Q: The target is a proteasome beta subunit from green plants, possibly one domain of it: MTKQHANWSPYDNNGGTCVAIAGSDYCVIAADTRMSTGYSILTRDYSKIHKLADKAVLSSSGFQADVKALQKVLTSRHLVYQHQHNKHMSCPAMAQLLSNTLYFKRFFPYYAFNVLGGLDENAQEPSPLLLPAQDAITPLSEPEAVDLVKTVFASATERDIYTGDKLEIMILKADGIKTEVMDLRKD

The starting design is a 92-residue minibinder: SKREVRFRANPNDRVRVRVRDIDPDVRVLIGVLGPGGIIARARLELDDDGDFVAIVTLRDAEPNQLYTLIVNAPDRDVPLDPEIEVDPDLPN

Co-folded model of the target and the binder:
């Protein structure tokens, strides 16, 4: 969970916000849909949520060249794993792959904020997994997590000109994935 | 209802949030928002005095980083006046 933080970057920052919350039997992943370059908006309806496997998704914001490079590495490694083992990589294995991939470049990191979320289906009951990991005193219900996510994005769009337009919310449960979209500030 | 409180924190700081004078059947949620997203979250629970309280540990905080505590009561409008204490030594 340790990140390299840079105060300055020569790379173009495409902006946006990604968050996730995991509860006892669900994972909520959310991102805004605004994509920017400099002070201009390139598109207002760009999905930042990338499905890596049936029950594992990655949401990333920041410098799009690095976001795409990271997605390519993860997808390529997952494909190799599938050919070698004749099965899909589990969500915990994907989380470890993500962690190792980010750590490998710790002195020249991907300029991206990443959230991986999914379900660990290898346990007796499917259980949620997030990267970065979370500590919570009281687990939230799914409706409470969705409410909190909506509140967080309302706050973010008030303070960050690079966050806005729409909010895409993906809710992962053992029986499937539900997607919700709502409007955010467009100015 | 929503309320925001800005504060600085360090890795592994603990944050106690208390909200008083709220009807006990109201849900009160908190999130701690930083540059990389939400780093802590909880539902406040009633203590013996009838106050809503939660303690969260900021394991992923950056050194001396500014965060925003978001306090949310999603079901209805209530007055939120949160009290916050930031200290790595707060008890569980």
């Amino acid at each position: 969970m340790t990140k390299q933080h840079a105060n300055w970057s020569p790379y173009d920052n495409n902006g946006g916000t990604c968050v996730a919350i995991a509860g006892s039997d669900y994972c909520v992943i959310a991102a805004d849909t605004r994509m920017s370059t400099g002070y201009s908006i390139l598109t207002r309806d760009y999905s930042k949520i990338h499905k890596l496997a049936d029950k594992a998704v990655l949401s990333s914001s920041g410098f799009q060249a690095d976001v795409k490079a990271l997605q390519k590495v993860l997808t390529s490694r997952h494909l190799v794993y599938q050919h070698q083992h004749n099965k899909h990589m589990s969500c915990p294995a994907m989380a470890q792959l993500l962690s190792n991939t980010l750590y490998f470049k710790r002195f020249f990191p991907y300029y991206a904020f990443n959230v991986l979320g999914g379900l660990d289906e290898n346990a007796q009951e499917p259980s949620p997994l997030l990267l970065p990991a979370q500590d919570a005193i009281t687990p939230l219900s799914e409706p409470e997590a969705v409410d909190l996510v909506k509140t967080v994005f309302a706050s973010a769009t008030e303070r960050d000109i690079y966050t806005g337009d729409k909010l895409e919310i993906m809710i992962l449960k053992a029986d499937g994935i539900k997607t919700e979209v709502m409007d955010l500030r467009k100015d | 209802s929503k309320r925001e409180v800005r504060f600085r924190a360090n890795p592994n700081d603990r944050v106690r949030v208390r909200v008083r004078d709220i009807d006990p059947d109201v849900r009160v949620l908190i999130g701690v928002l930083g540059p990389g997203g939400i780093i802590a979250r909880a539902r406040l629970e009633l203590d013996d005095d009838g106050d809503f309280v939660a303690i969260v540990t900021l394991r992923d905080a950056e050194p001396n980083q500014l965060y925003t505590l978001i306090v949310n009561a999603p079901d209805r409008d209530v007055p939120l006046d949160p009290e916050i204490e930031v200290d790595p030594d707060l008890p569980n």

Where does it sit?

A: Its strands lie against a helical stretch of the target. Binder R27 and R43 form salt bridges with target E144, while binder N72 and E4 hydrogen-bond to target T151 and S155, respectively. Binder I38 meets the target's hydrophobic V19, I21 and V152. All structures and binding outcomes here are computed, not measured.

Q: If E45T/V56L were built, would it beat the starting design?

A: Probably not; it is predicted to fall short. Neither original residue touches the target consistently, and the candidate cannot be placed reliably, so contacts do not explain the loss. The starting design remains the current lead.

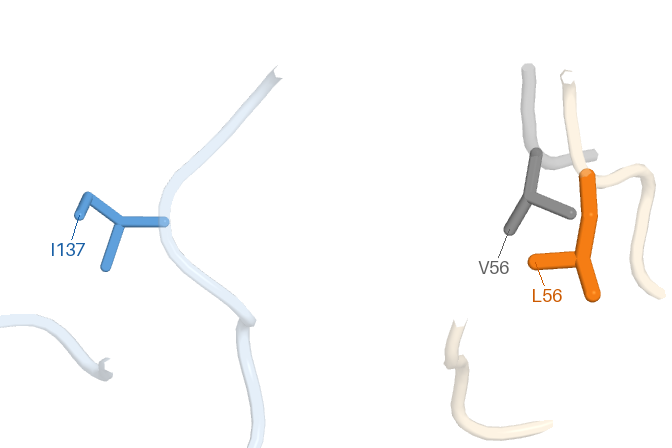
V56L near target I137, with the old side chain gray, the new one orange and the target blue. Dashes in these pictures mark polar contacts in a single prediction; only those that persist from model to model count as bonds in the text.

Q: What is the verdict on E4V/I55T/N72L?

A: Detrimental, by prediction, with an uncertain pose. Valine and leucine side chains cannot hydrogen-bond to target S155 and T151 as E4 and N72 do, which may be the cost. Binder loop residue I55 has no stable contact to lose.

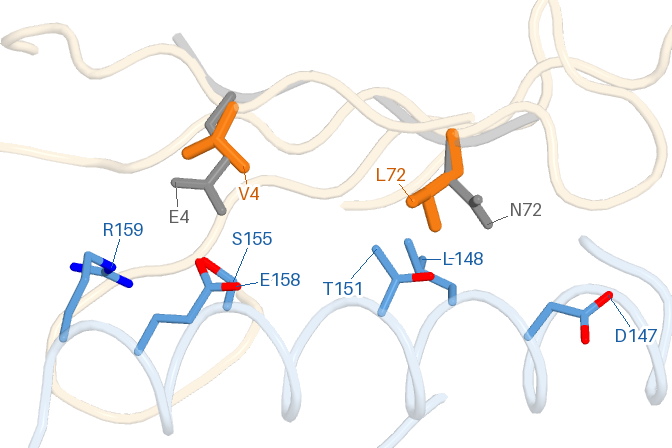
E4V and N72L overlaid on the lead's pose, near target T151, S155 and E158.

Q: What is the net effect of I30M/E62H/N72D?

A: A predicted loss in binding, with no dependable placement. In the lead, I30 grazes target L148 and E62 has no steady partner. Aspartate at 72 removes a hydrogen-bond donor beside target T151, a possible cause that is not isolated.

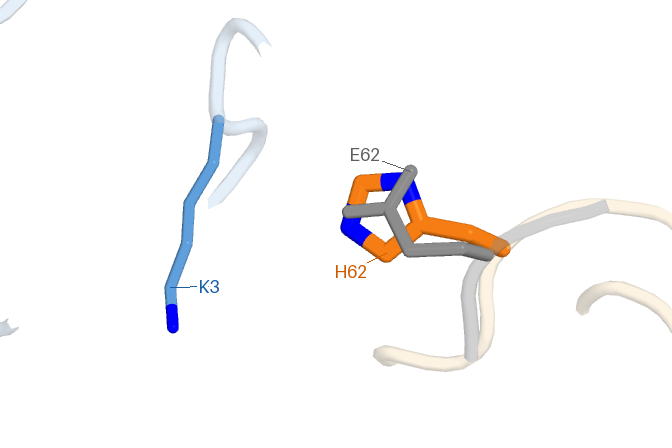
E62H overlaid on the lead's pose, near target K3.

Q: What affinity change is expected for R27K/R43W?

A: A decrease, and the pose is unresolved. Both arginines pair with target E144, and R27 also with target D147. Lysine keeps the charge with less reach and tryptophan drops it, so this acidic patch is probably less well matched.

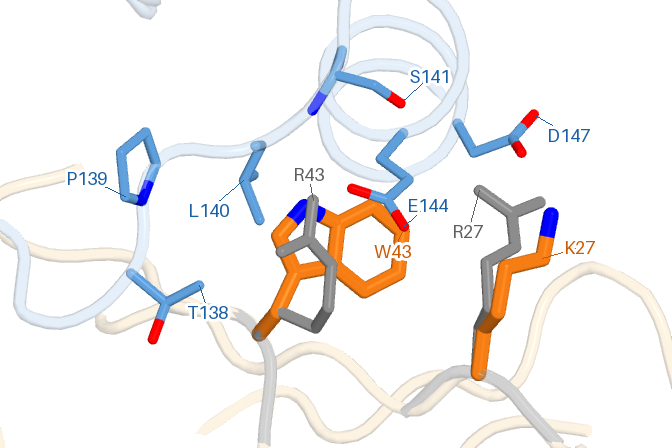
R27K and R43W overlaid on the lead's pose, near target L140, E144 and D147.

Q: Does I30L/E62R outperform the current lead?

A: No, it is predicted to underperform. Binder I30, on strand 3, and E62, in a loop, contribute little direct contact, and the candidate's placement is uncertain, leaving the cause unclear.

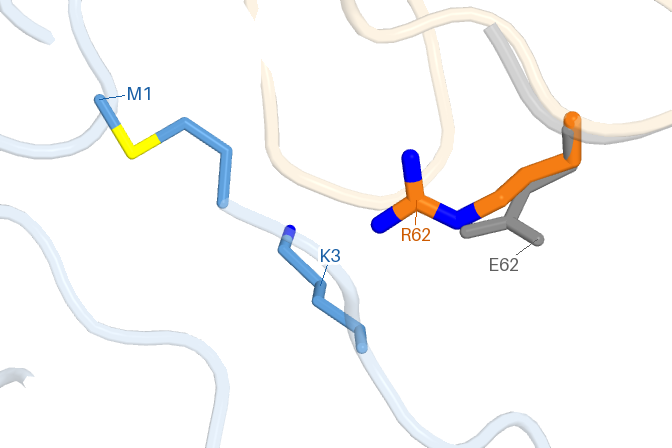
E62R overlaid on the lead's pose, near target M1 and K3.

Q: Would L29A/R59H beat the current lead?

A: Probably not; it is modelled as weaker, without a reliable pose. Binder L29 rests against target E144, and loop residue R59 forms a salt bridge with target D135. Small alanine and mostly neutral histidine could weaken either contact.

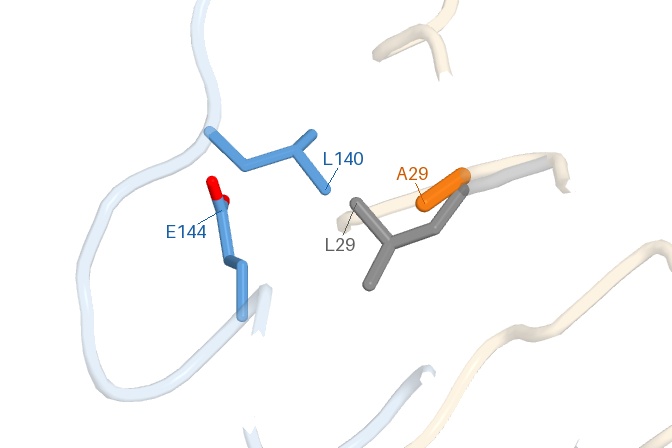
L29A overlaid on the lead's pose, near target L140 and E144.

Q: And the verdict on K2I/E4V/R59L?

A: Predicted to be detrimental, with no clear placement. Hydrophobic groups replace binder K2 against target T151, E4's hydrogen bond to target S155 and R59's salt bridge. Losing those polar links plausibly hurts.

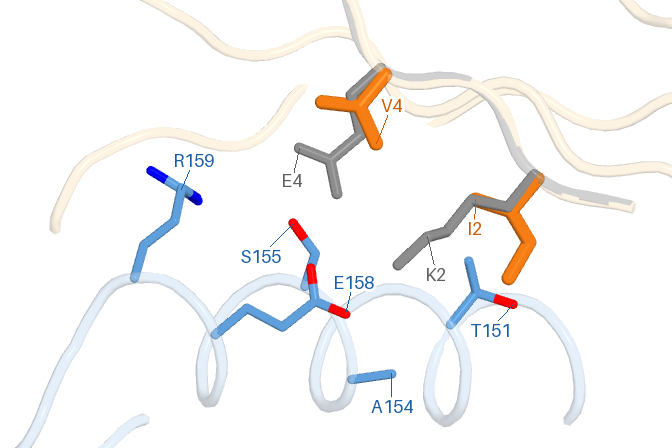
K2I and E4V overlaid on the lead's pose, near target T151 and S155.

Q: What does R6Y/P35M do to binding overall?

A: It gives a computed net loss. Tyrosine removes a positive charge near target R159, which might seem helpful, and binder loop residue P35 has no lasting contact. The new pose is too uncertain to explain the result.

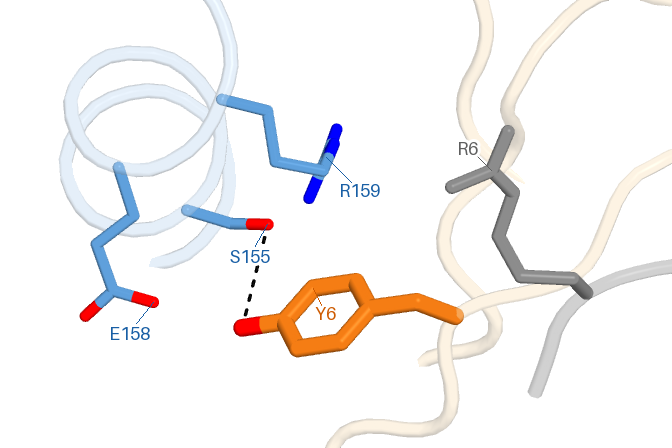
R6Y near target S155, E158 and R159.

Q: How should affinity change with R27Y/N72Q?

A: A decrease is expected, with no trustworthy pose. Tyrosine cannot keep the salt bridges to target E144 and D147, and the longer glutamine may misalign the hydrogen bond to target T151. Either could be responsible.

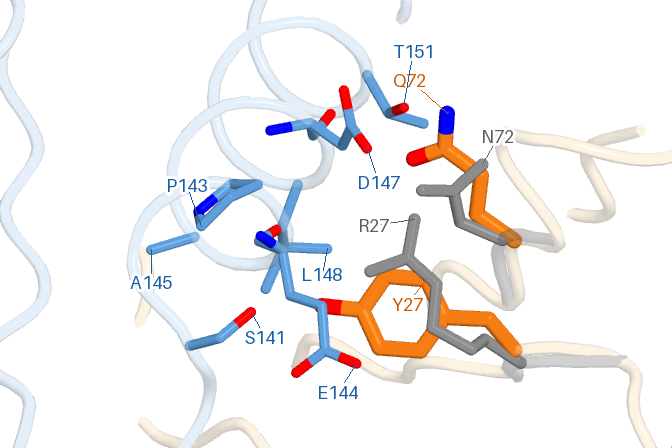
R27Y and N72Q overlaid on the lead's pose, near target E144, D147 and T151.

Q: Does K2N/G37V outperform the current lead?

A: No, they are predicted to perform alike. Asparagine lies against target T151 as lysine does, and loop position 37 trades glancing contacts with target C18 and V19 for equally faint ones with F113 and Q134. Neither substitution is kept.

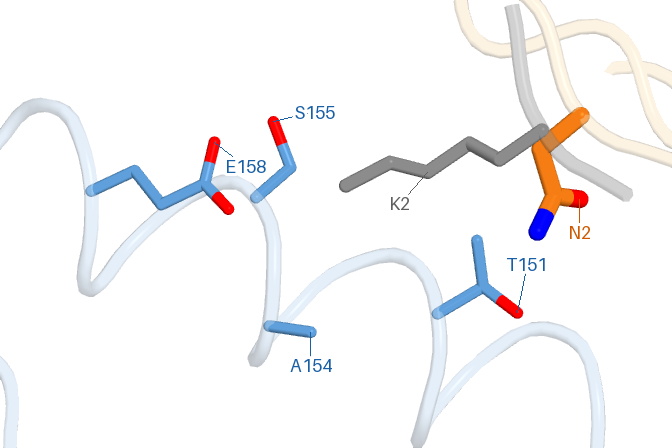
K2N near target T151, A154 and S155.

Q: If built, would N10D/G31A/R41H bind better than the current lead?

A: Most likely, the predictions say. On strand 3, alanine's added methyl settles against target L148, which binder L29 now meets too. On strand 4, histidine keeps arginine's contact with target I21, adds Q134 and L140, and hydrogen-bonds to T138. Binder position 10 has no steady contact, so closer packing is the likely reason. All three substitutions carry forward.

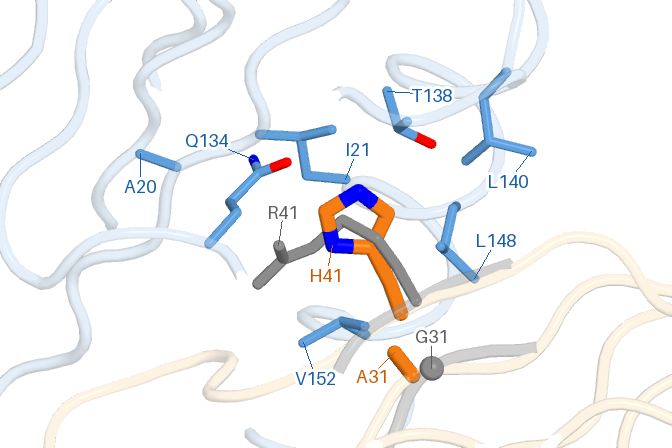
R41H and G31A among target I21, Q134, T138, L140 and L148.

Q: What is the verdict on V53D/D60G?

A: Beneficial, as modelled, and it becomes the current lead. Position 53, on strand 6, has no regular partner before or after, and glycine loses D60's light touch on target P132 and A133. The effect seems indirect: the binder shifts, its A40 and A42 meet target L129 and I137, and its R43 backbone bonds to that of target T138. Binder R59 loses its salt bridge, and I70 its contact with target S155.

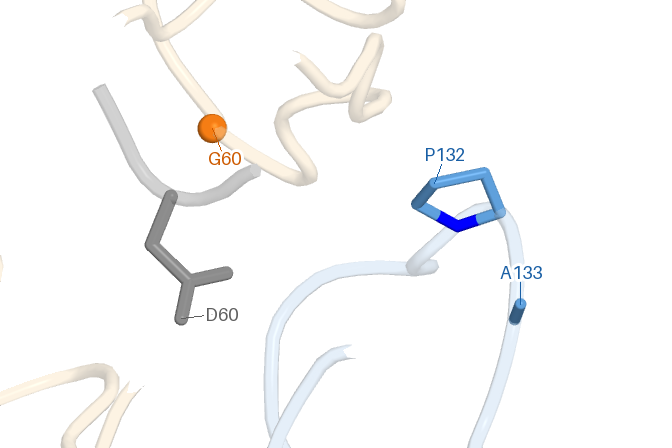
D60G near target P132 and A133.

Q: What is the net effect of V19L/V56P on that binder?

A: A predicted gain, and both are kept. Binder V56 lies against target L129, L130 and L131; proline instead meets I137 as the pose moves again. Binder I38 and I39 gain backbone hydrogen bonds with target Q134 and D135, while the recently gained L29, A40 and R43 contacts go. Proline's rigidity may favor this alignment, though binder L19, without steady target contact, could also contribute.

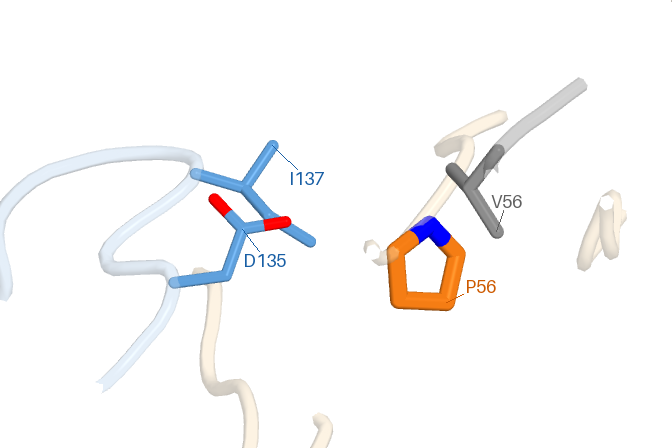
V56P near target D135 and I137, with the earlier binder overlaid on the new pose.

Q: What affinity change is expected from P56W/T57R?

A: A predicted decrease, so the lead stays. Tryptophan meets target L131 instead of I137, and arginine gives up threonine's hydrogen bonds to target D135, only brushing L129. The binder shifts, gaining backbone bonds at R43 and E45 but losing those at I38 and I39. The bulkier pair may push strand 4 out of alignment.

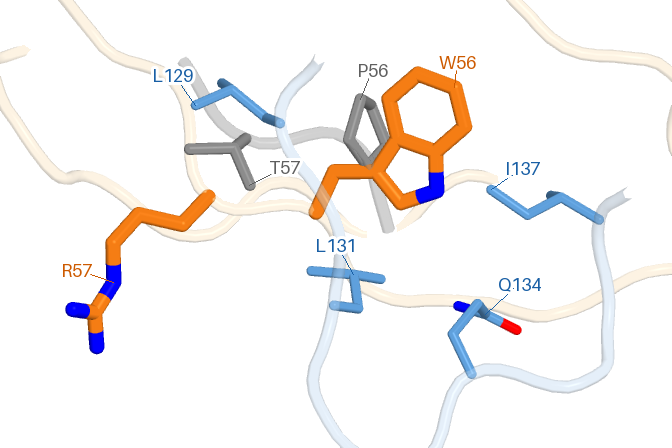
P56W and T57R near target L129, L131 and I137, with the earlier binder overlaid on the new pose.

Q: Does H41V/R59A outperform the current lead?

A: No, predicted binding is about even, and the lead stands. Valine loses histidine's hydrogen bond to target Q134 but retains the backbone bonds to D135 and I137 and adds contact with L148, perhaps compensating. Binder I38 and A40 lose some packing. R59 now only skims the target, so alanine has little to remove.

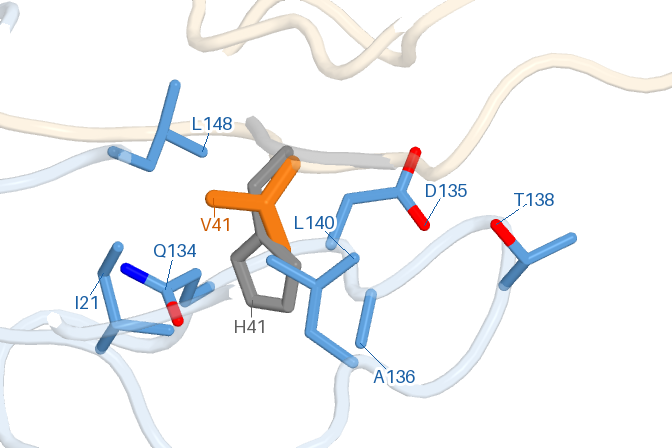
H41V among target I21, Q134, L140 and L148.

Q: Would I38V/H41W/E45L beat the current lead?

A: Probably not; it is predicted to bind less well. The shorter V38 loses packing against target I21 and Q134, though it meets V152. Tryptophan reaches target A22 and L130 but lacks histidine's hydrogen bond to Q134, while binder position 45 stays against target T138. Lost contact or excess bulk may be responsible.

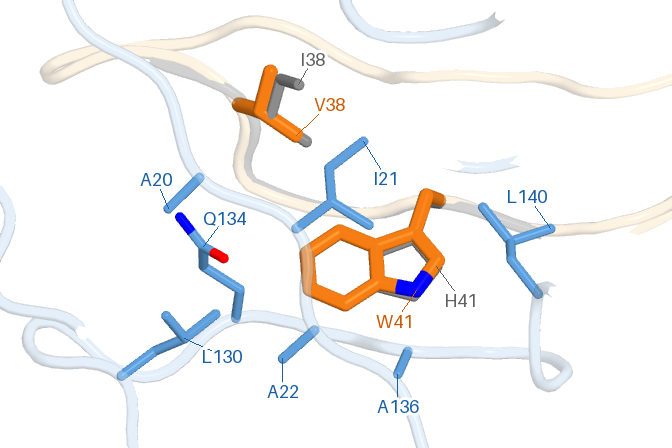
H41W and I38V among target I21, A22, L130 and Q134.

Q: Which design comes out best overall?

A: The one carrying N10D/V19L/G31A/R41H/V53D/V56P/D60G, which has a confidently modelled interface and is predicted to bind far better than the start: SKREVRFRADPNDRVRVRLRDIDPDVRVLIAVLGPGGIIAHARLELDDDGDFDAIPTLRGAEPNQLYTLIVNAPDRDVPLDPEIEVDPDLPN

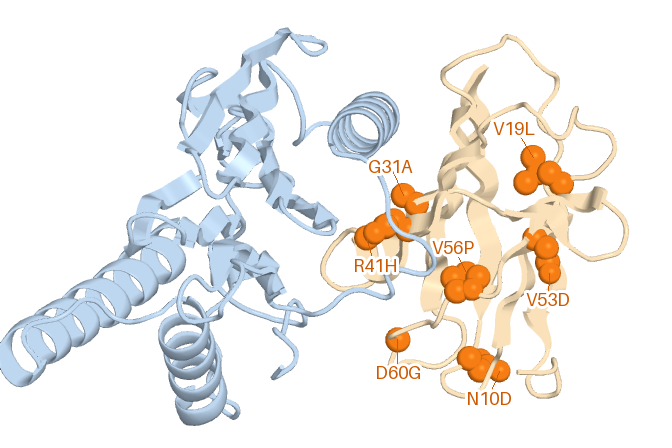
The final complex, with the target pale blue, the binder pale orange and changed side chains as orange spheres.

Q: What does this target want from a binder?

A: The predictions favor a strand paired with the target's loop, through backbone bonds from binder I39 and H41 to target D135 and I137, supported by binder P56 and T57. Position 41 appears to accept histidine or valine. They also favor hydrophobic side chains at binder 31, 33, 38 and 70, covering target V19, I21, L148 and V152. Around these, binder R27 and R43 supply positive charge for target E144, and binder N72 and E4 supply hydrogen bonds for target T151 and S155.

The predictions disfavor candidates that disturb those polar partners or put bulky residues at 41, 56 and 57 in the final pose. Since every candidate combines substitutions, each preference at a single position remains an inference.